# Tuning a minibinder against a Flavobacterium DUF1896 protein

The target was a DUF1896 family protein, possibly a single domain of it, from an unclassified Flavobacterium. Its binding site was largely helical, mixing hydrophobic residues such as tyrosine, leucine and phenylalanine with polar and charged ones.

Target sequence: MNNNELSYYRLALLSFLKDNHPDLFSDGDFVSERVELAIATYADCRKDGFDHSQAEALANTNLFNGLQFSKYNTLKKIIWEEFEQEIDNDILTTDLLPQCDEIFSQYELTDEFSYTAEFDQLYKELTGSVLIWMENEF

The binder was an 88-residue minibinder that faced this site with its first two helices.

Starting sequence: MTKEEIERLIEERMLLALEELLELVRRYENGEISKEEARREAKAFYASFRINLPAYKAIARENGVELNTPTAREIYRRIYALVMALLR

Predicted starting complex, target first:
């Protein structure tokens, strides 16, 4: 196993997860599984005769599969857009995200979910949940 | 990892992509492949590069590394220019 490839894919995934999926950032088993998948994908593609850029593209696709929809960033955007908070939205988003798990669980959050009509419904439900939370906590 | 090590890692990935593209250009200019073959390969290269570039940007952003170093910006500009020239 090439140490540069291990370092690269691990760095790429962790960098993405920190911004988009902070809950998965700390999940060492998840991270290791995805990095190993990406490395294996790259190696298999090269054995099959694909150039580096093509092999890396497929490895990145597998590395990030199912992660393009960010629950964290969706909730953060709602807080910013609908409630205009003056405090660091990261702190509030982190506190509220577990409170929204039931709402998120009602949808299949595919990589294309934000382009679906169901996203509009999710957005409204999340907005209502944040409003209720704020009224009960303040 | 240090910021300098992370910069070098990203630059190495982008340089490898540029080297592949330069080899494609060489094959076309030497008559080893047709214009149509060169266009097809340039399209495939660019599709892959567009998938890979966001990963480079995410690493840079998260680690406080600038992708606008002279080296990284020059590699990106050359890749874009060469692809567009081959697609013409």
């Amino acid at each position: 196993m090439n140490n540069n490839e291990l370092s690269y894919y691990r760095l790429a995934l962790l960098s993405f997860l920190k911004d988009n999926h902070p809950d998965l950032f700390s999940d060492g088993d998840f991270v290791s599984e995805r990095v190993e998948l990406a490395i294996a994908t790259y190696a298999d593609c090269r054995k099959d005769g694909f150039d580096h850029s093509q092999a890396e593209a497929l490895a990145n696709t597998n590395l990030f599969n199912g992660l393009q929809f960010s629950k964290y960033n969706t909730l953060k955007k709602i807080i910013w857009e609908e409630f205009e908070q003056e405090i660091d939205n990261d702190i509030l988003t982190t506190d509220l995200l577990p409170q929204c798990d039931e709402i998120f669980s009602q949808y299949e959050l595919t990589d294309e979910f934000s382009y679906t009509a169901e996203f509009d419904q999710l957005y409204k439900e999340l907005t209502g949940s944040v409003l209720i939370w704020m009224e009960n906590e303040f | 990892m240090t910021k300098e090590e992370i910069e070098r890692l990203i630059e190495e990935r982008m340089l490898l992509a540029l080297e592949e593209l330069l080899e494609l250009v060489r094959r076309y200019e030497n008559g080893e492949i047709s214009k149509e073959e060169a266009r097809r390969e340039a399209k495939a290269f660019y599709a892959s590069f567009r998938i890979n570039l966001p990963a480079y940007k995410a690493i840079a952003r998260e680690n406080g590394v600038e992708l606008n170093t002279p080296t990284a910006r020059e590699i990106y500009r050359r890749i874009y220019a060469l692809v567009m020239a081959l697609l013409r």

Every structure and outcome here reflects a computational prediction of the interface rather than a laboratory measurement. Each mutant was built from, and compared with, the best design so far, called the incumbent. All substitutions were in the binder.

## 1. p.Ala17Pro + p.Ile51Ala

This pair was predicted to be severely damaging, and no reliable binding arrangement emerged. Binder Ala17, in helix 1, had only grazed target Ser53, while Ile51, in helix 2, had packed against target Ala57. Proline lacks the backbone NH that a helix needs, so it may have distorted helix 1, but its effect could not be separated from that of shortening Ile51.

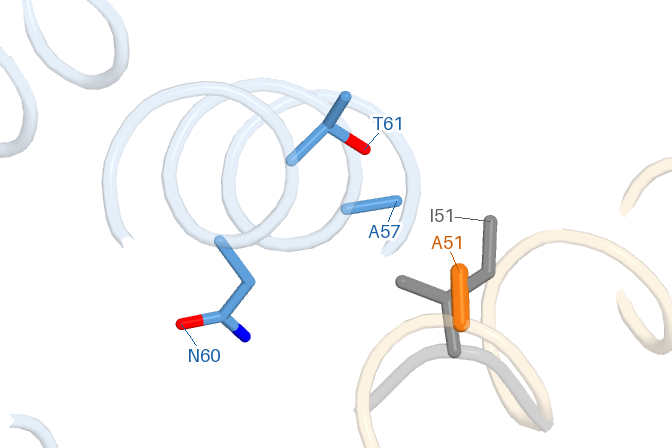
The p.Ile51Ala substitution near target Ala57, Asn60 and Thr61, with the old side chain gray, the new one orange and target residues blue. These views use one predicted model apiece and draw its polar contacts as dashes; the text counts only contacts that most of the models share.

## 2. p.Arg13Lys + p.Phe45His

These substitutions were predicted to be tolerated, with no clear gain to displace the incumbent. Binder Arg13, in helix 1, had formed salt bridges with target Glu5 and Glu56 and rested against target Tyr8. Lysine lost the bridges but packed against target Tyr8 and His52. In helix 2, histidine made only glancing contact where Phe45 had leaned on target Ser53. Lysine's length and positive charge may have been enough to suit this acidic patch.

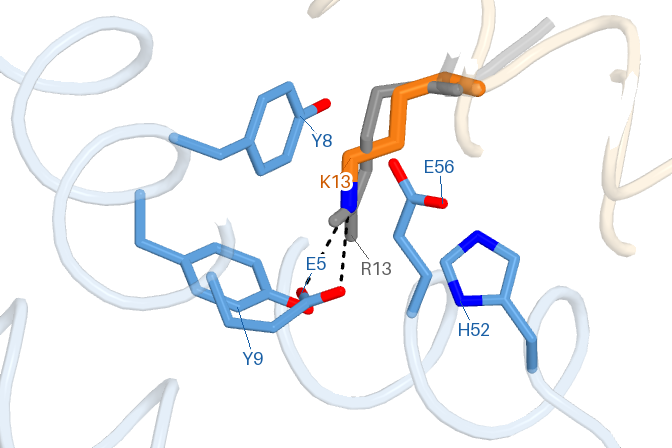
The p.Arg13Lys substitution among target Glu5, Tyr8, His52 and Glu56.

## 3. p.Ala58His + p.Ile59Val

The mutant was predicted to destabilize the complex greatly, leaving its placement uncertain. In helix 2, binder Ala58 had skimmed target Ser15, and Ile59 had nestled against target Tyr8, Leu11 and Ala12. Valine may have underfilled that hydrophobic patch, or histidine may have fitted poorly next door.

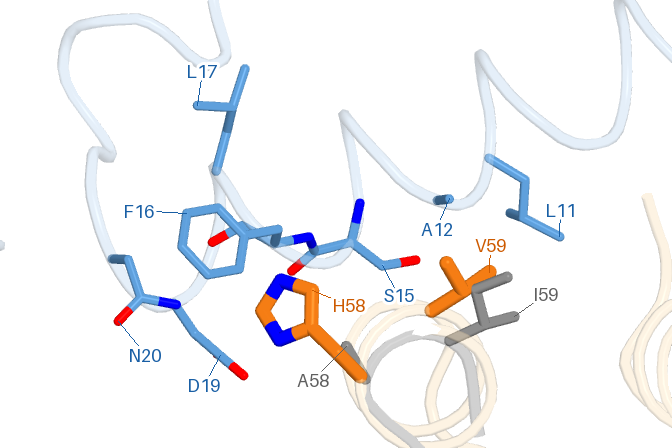
The p.Ala58His and p.Ile59Val substitutions, overlaid on the incumbent's pose, near target Leu11, Ala12 and Ser15.

## 4. p.Arg26Glu + p.Ile51Gln

Together, these were expected to hurt badly, and the binder found no convincing position. Binder Arg26, in helix 1, had no persistent target contact, so any effect of reversing its charge was probably indirect. Glutamine put a polar group where Ile51 had met the methyl of target Ala57, a plausible but unproven mismatch.

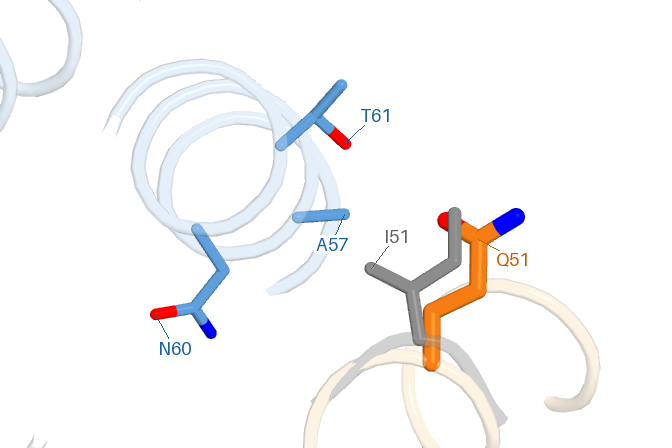
The p.Ile51Gln substitution, overlaid on the incumbent's pose, near target Ala57, Asn60 and Thr61.

## 5. p.Ile6Ser

Serine here was predicted to be damaging, and the docking became unreliable. Binder Ile6, early in helix 1, had packed against target Leu11. A small hydroxyl-bearing side chain covers a leucine poorly, so lost hydrophobic contact was the likely cost.

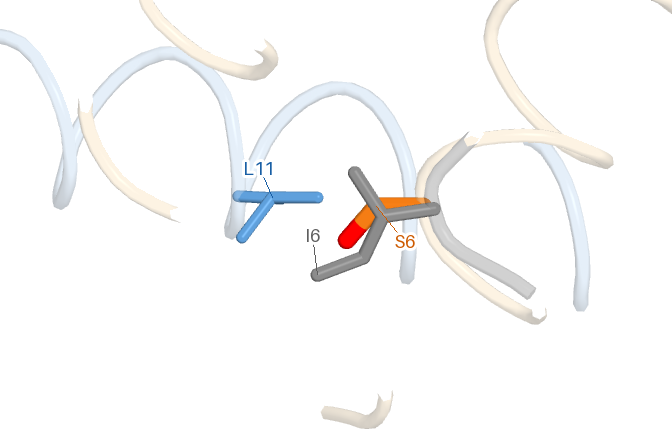
The p.Ile6Ser substitution beside target Leu11.

## 6. p.Ala55Val

This substitution was predicted to stabilize the complex substantially, and the mutant became the incumbent. Binder Ala55, in helix 2, had packed against target Phe64. Valine kept that contact and also reached target Asn60. Its additional methyl groups probably filled spare room beside the aromatic ring.

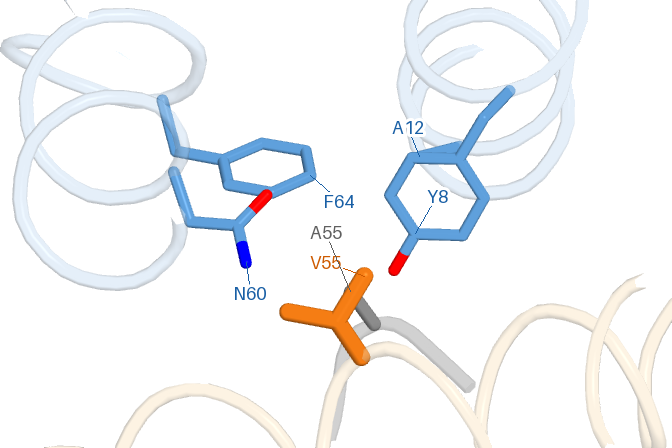
The p.Ala55Val substitution among target Tyr8, Ala12, Asn60 and Phe64.

## 7. p.Glu20Gln + p.Asn52Leu

A large destabilization was predicted for this pair, with no dependable model of the complex. Binder Glu20, in helix 1, had hydrogen-bonded to target Ser53 while lying near the like-charged target Asp51. Binder Asn52, in helix 2, had hydrogen-bonded to target Asn60 and the backbone of target Ser53 and Ala57. Leucine's side chain cannot make such bonds, which offered a likely explanation, although glutamine may have contributed.

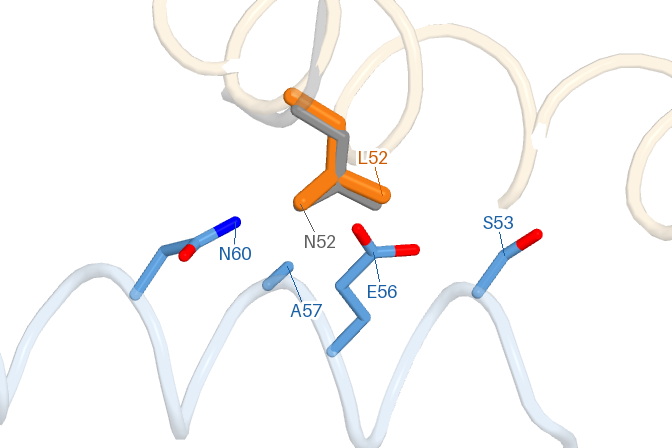
The p.Asn52Leu substitution, overlaid on the incumbent's pose, among target Ser53, Glu56, Ala57 and Asn60.

## 8. p.Val55Ser

The change was expected to hurt considerably. Where binder Val55 had packed against target Asn60 and Phe64, serine merely brushed them, along with target Tyr8 and Ala12. Neighbouring binder Tyr56 also stopped packing against target Glu56. Together with the earlier alanine comparison, this suggested that position 55 needed some nonpolar bulk.

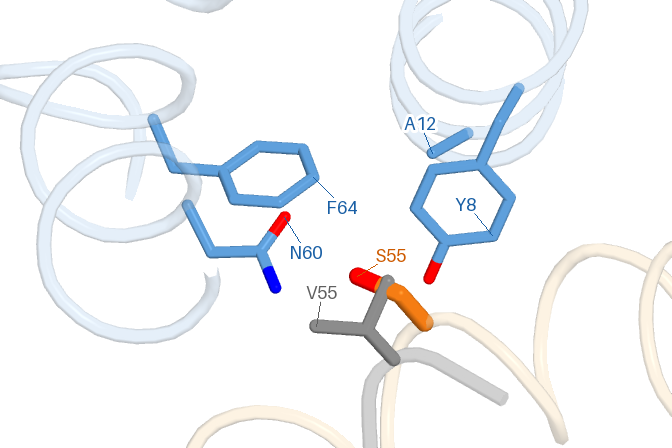
The p.Val55Ser substitution among target Tyr8, Ala12, Asn60 and Phe64.

## 9. p.Val55Glu + p.Tyr56Trp

This combination was predicted to be highly damaging and gave no trustworthy placement. Glutamate introduced a charge where binder Val55 had met target Phe64. Tryptophan removed the hydroxyl of binder Tyr56, which had hydrogen-bonded to target Glu56 and packed against target Tyr8. Either an awkwardly buried charge or an oversized ring could have been responsible.

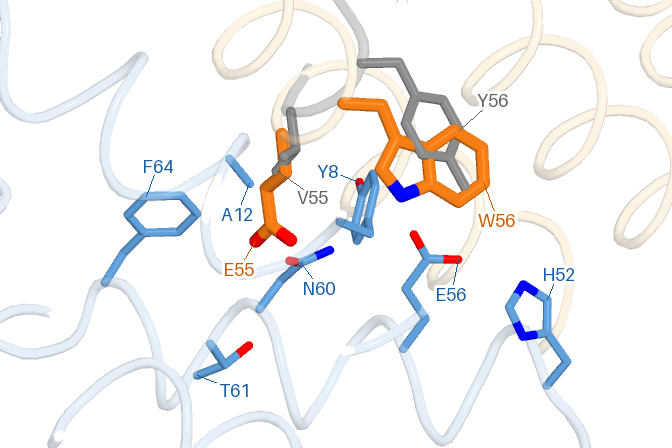
The p.Val55Glu and p.Tyr56Trp substitutions, overlaid on the incumbent's pose, near target Tyr8, Glu56 and Phe64.

## 10. p.Phe45Met

Methionine was predicted to be neutral, so the incumbent stayed. Packing at binder position 45 moved from target Ser53 to target Asp51. Meanwhile, binder Glu20 exchanged its hydrogen bonds with target Ser53 for a salt bridge with target Arg46. The gains and losses apparently balanced, and the aromatic ring seemed dispensable.

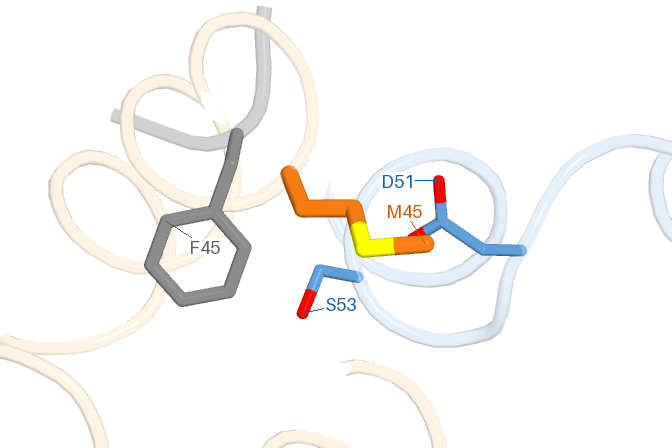
The p.Phe45Met substitution beside target Asp51 and Ser53.

## 11. p.Glu20Asp + p.Ile51Leu

The pair was predicted to be advantageous and was carried forward. The shorter binder Asp20 hydrogen-bonded to the backbone of target His52 instead of target Ser53, while remaining near target Asp51. Binder Leu51 had no lasting target contact, so the earlier packing against target Ala57 was apparently not essential.

Elsewhere, binder Leu9 and Ser48 gained packing against target Ser7 and Gln54, respectively, and binder Arg13 added a backbone hydrogen bond to target His52. Binder Val55 lost contact with target Asn60. The interface may have settled into a better overall fit, but neither substitution could be credited alone.

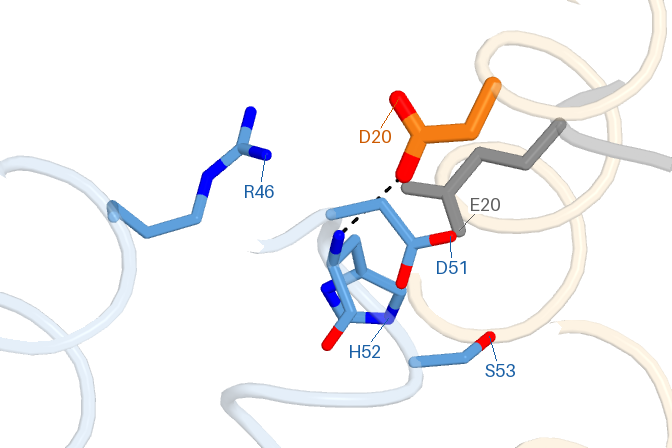
The p.Glu20Asp substitution near target Arg46, Asp51, His52 and Ser53.

## 12. p.Leu9Arg + p.Arg13His

These helix 1 substitutions were predicted to destabilize the complex markedly. The binder shifted, and neither new residue held a target contact. Binder Leu9 had packed against target Asn4 and Ser7, while Arg13 had bridged target Glu5 and Glu56 and hydrogen-bonded to target Tyr9. Histidine, shorter and mostly uncharged, was probably a poor stand-in, though the new charge at position 9 may also have mattered.

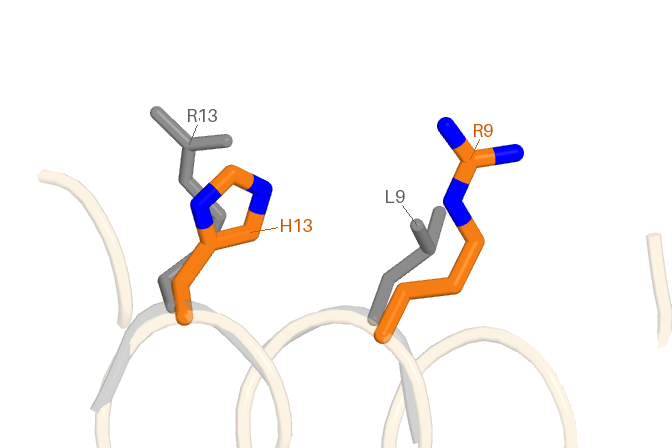
The p.Leu9Arg and p.Arg13His substitutions, with the old binder overlaid on the new pose and no target residue close enough to draw.

## 13. p.Arg13Tyr + p.Val55Gln

This mutant was expected to hurt binding severely, and its position could not be resolved with confidence. Tyrosine removed the charge that binder Arg13 had offered target Glu5 and Glu56, and glutamine made the contact from binder position 55 to target Phe64 polar. Both changes were plausible causes.

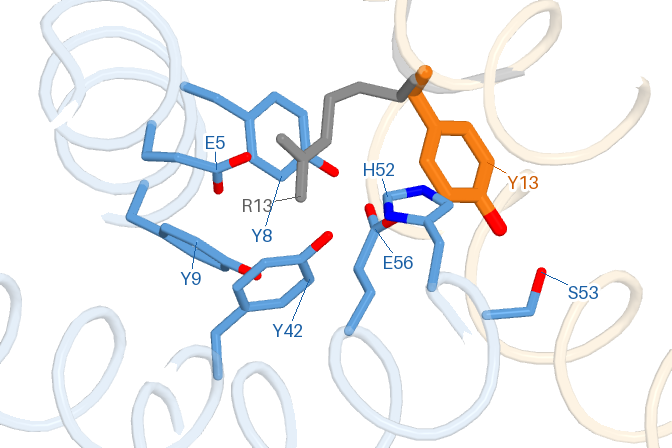
The p.Arg13Tyr substitution, overlaid on the incumbent's pose, among target Glu5, Tyr8, His52 and Glu56.

## 14. p.Arg13Gln + p.Glu62Gln

Heavy damage was predicted, again without a credible binding arrangement. Binder Glu62, in helix 2, had packed against target Ser15 near the like-charged target Asp19. Neutralizing it should have eased that repulsion, so suspicion fell on the lost charge of binder Arg13, although this pair could not settle the question.

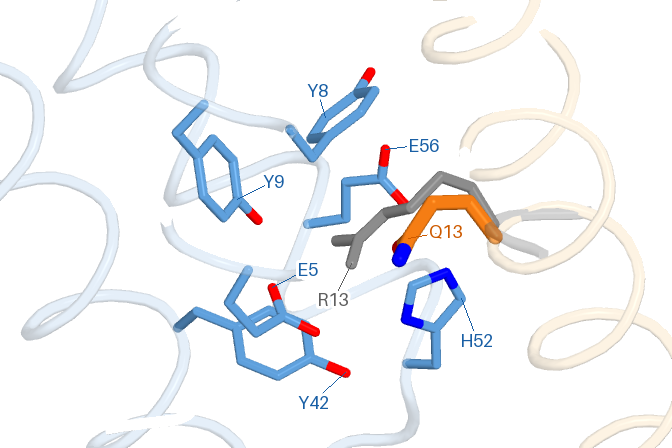
The p.Arg13Gln substitution, overlaid on the incumbent's pose, among target Glu5, Tyr8, Tyr9 and Glu56.

## 15. p.Phe45Met + p.Glu62Asn

These substitutions were expected to help, and both entered the incumbent. Binder Asn62 still packed against target Ser15 but now hydrogen-bonded to target Asp19, replacing repulsion with attraction. Binder Met45 packed against target Asp51, which phenylalanine had only skimmed. Binder Val55 also reached target Ala12, while binder Asn63 lost its hydrogen bond to target Ser15. Methionine's earlier neutrality pointed toward asparagine as the main contributor, but that comparison involved a different incumbent.

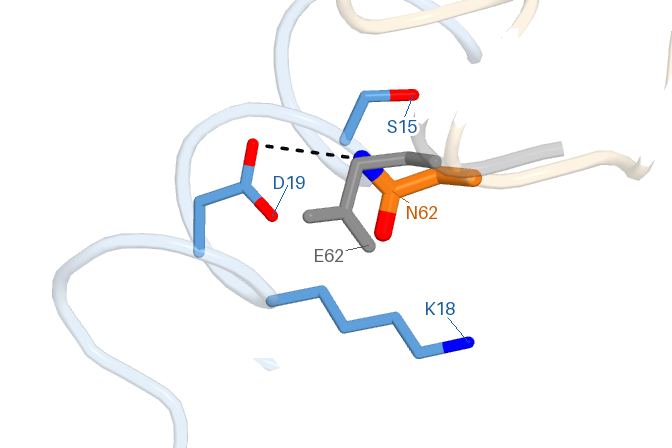
The p.Glu62Asn substitution beside target Ser15, Lys18 and Asp19.

## 16. p.Ala58Leu

Leucine was predicted to be tolerated without clear benefit and was not kept. Binder Ala58 had grazed target Ser15 and Asp19, whereas leucine packed against target Ser15 and Phe16. Binder Val55 traded its contact with target Ala12 for one with target Asn60. There was evidently room for a larger residue, but added packing did not guarantee a better prediction.

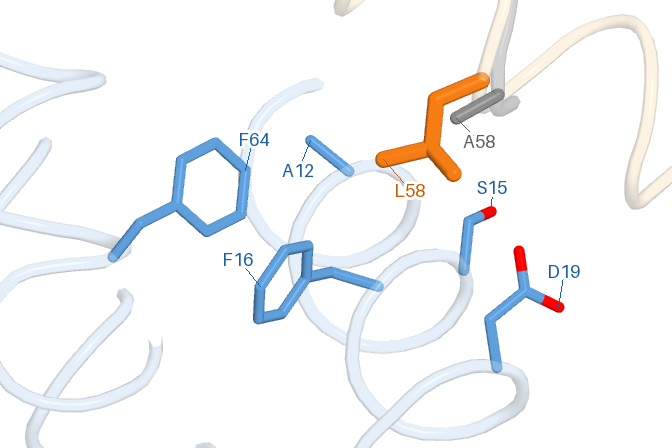
The p.Ala58Leu substitution near target Ser15, Phe16 and Asp19.

## 17. p.Arg13Ile

On its own, this substitution was predicted to be very damaging, leaving no reliable docked structure. Isoleucine could reproduce neither binder Arg13's salt bridges to target Glu5 and Glu56 nor its hydrogen bond to target Tyr9. Since lysine had been tolerated in a pair, even without those bridges, the position probably required a long, positively charged side chain.

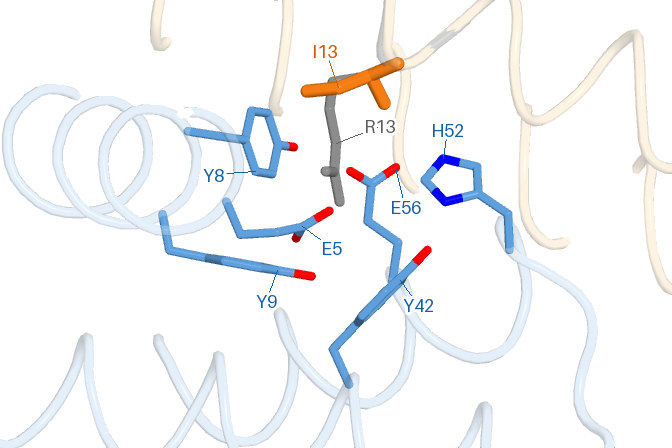
The p.Arg13Ile substitution, overlaid on the incumbent's pose, among target Glu5, Tyr8, Tyr9 and Glu56.

## 18. p.Asp20Tyr + p.Arg61Lys

The pair was predicted to destabilize the complex strongly. In the incumbent, binder Asp20 had formed a salt bridge with target Arg46 and a hydrogen bond to the backbone of target His52. Tyrosine lost both, keeping only packing against target Asp51. In helix 2, lysine preserved binder Arg61's salt bridge with target Asp19, making position 20 the likelier source of the loss.

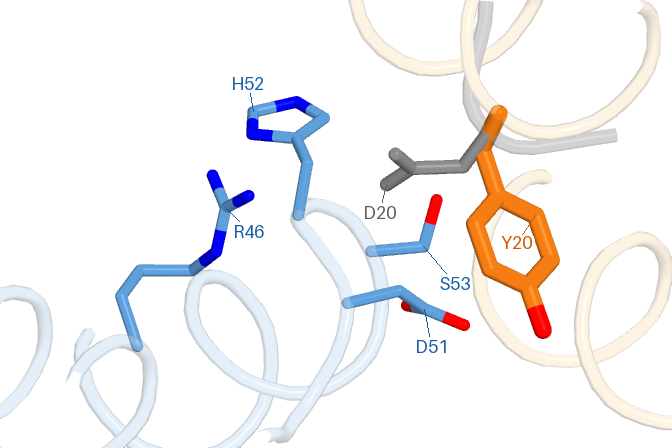
The p.Asp20Tyr substitution near target Arg46, Asp51, His52 and Ser53.

## What this target wants from a binder

The best design was mutant 15, carrying p.Glu20Asp + p.Phe45Met + p.Ile51Leu + p.Ala55Val + p.Glu62Asn. Its interface was modelled confidently and was predicted to be far more favorable than the starting one.

Final sequence: MTKEEIERLIEERMLLALEDLLELVRRYENGEISKEEARREAKAMYASFRLNLPVYKAIARNNGVELNTPTAREIYRRIYALVMALLR

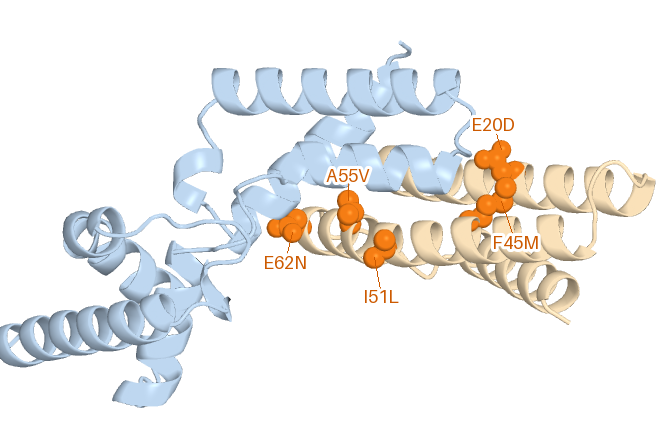
The whole final complex, with the target pale blue, the binder pale orange and side chains that differ from the start as orange spheres.

The predictions favored hydrophobic binder residues over the target's nonpolar patch: valine at 55 against target Ala12 and Phe64, and isoleucine at 6 against target Leu11. Binder Ile59 and Tyr56 packed against target Tyr8, and binder Asn52 hydrogen-bonded to target Glu56, Asn60 and nearby backbone. These three seemed worth preserving, although each was changed only in a pair.

Around that packing, the predictions favored a long, positive side chain at binder position 13, facing target Glu5 and Glu56. Evidence from paired substitutions also supported aspartate at 20, near target Arg46 and His52, and a neutral hydrogen-bond donor at 62, facing target Asp19. Positions 45 and 58 allowed some variation.

The clearest things to avoid, by these predictions, were serine at binder positions 6 or 55 and an uncharged residue at 13. Proline within helix 1, a polar residue at 51 and a bulky aromatic at 20 were also suspect, though none was tried alone.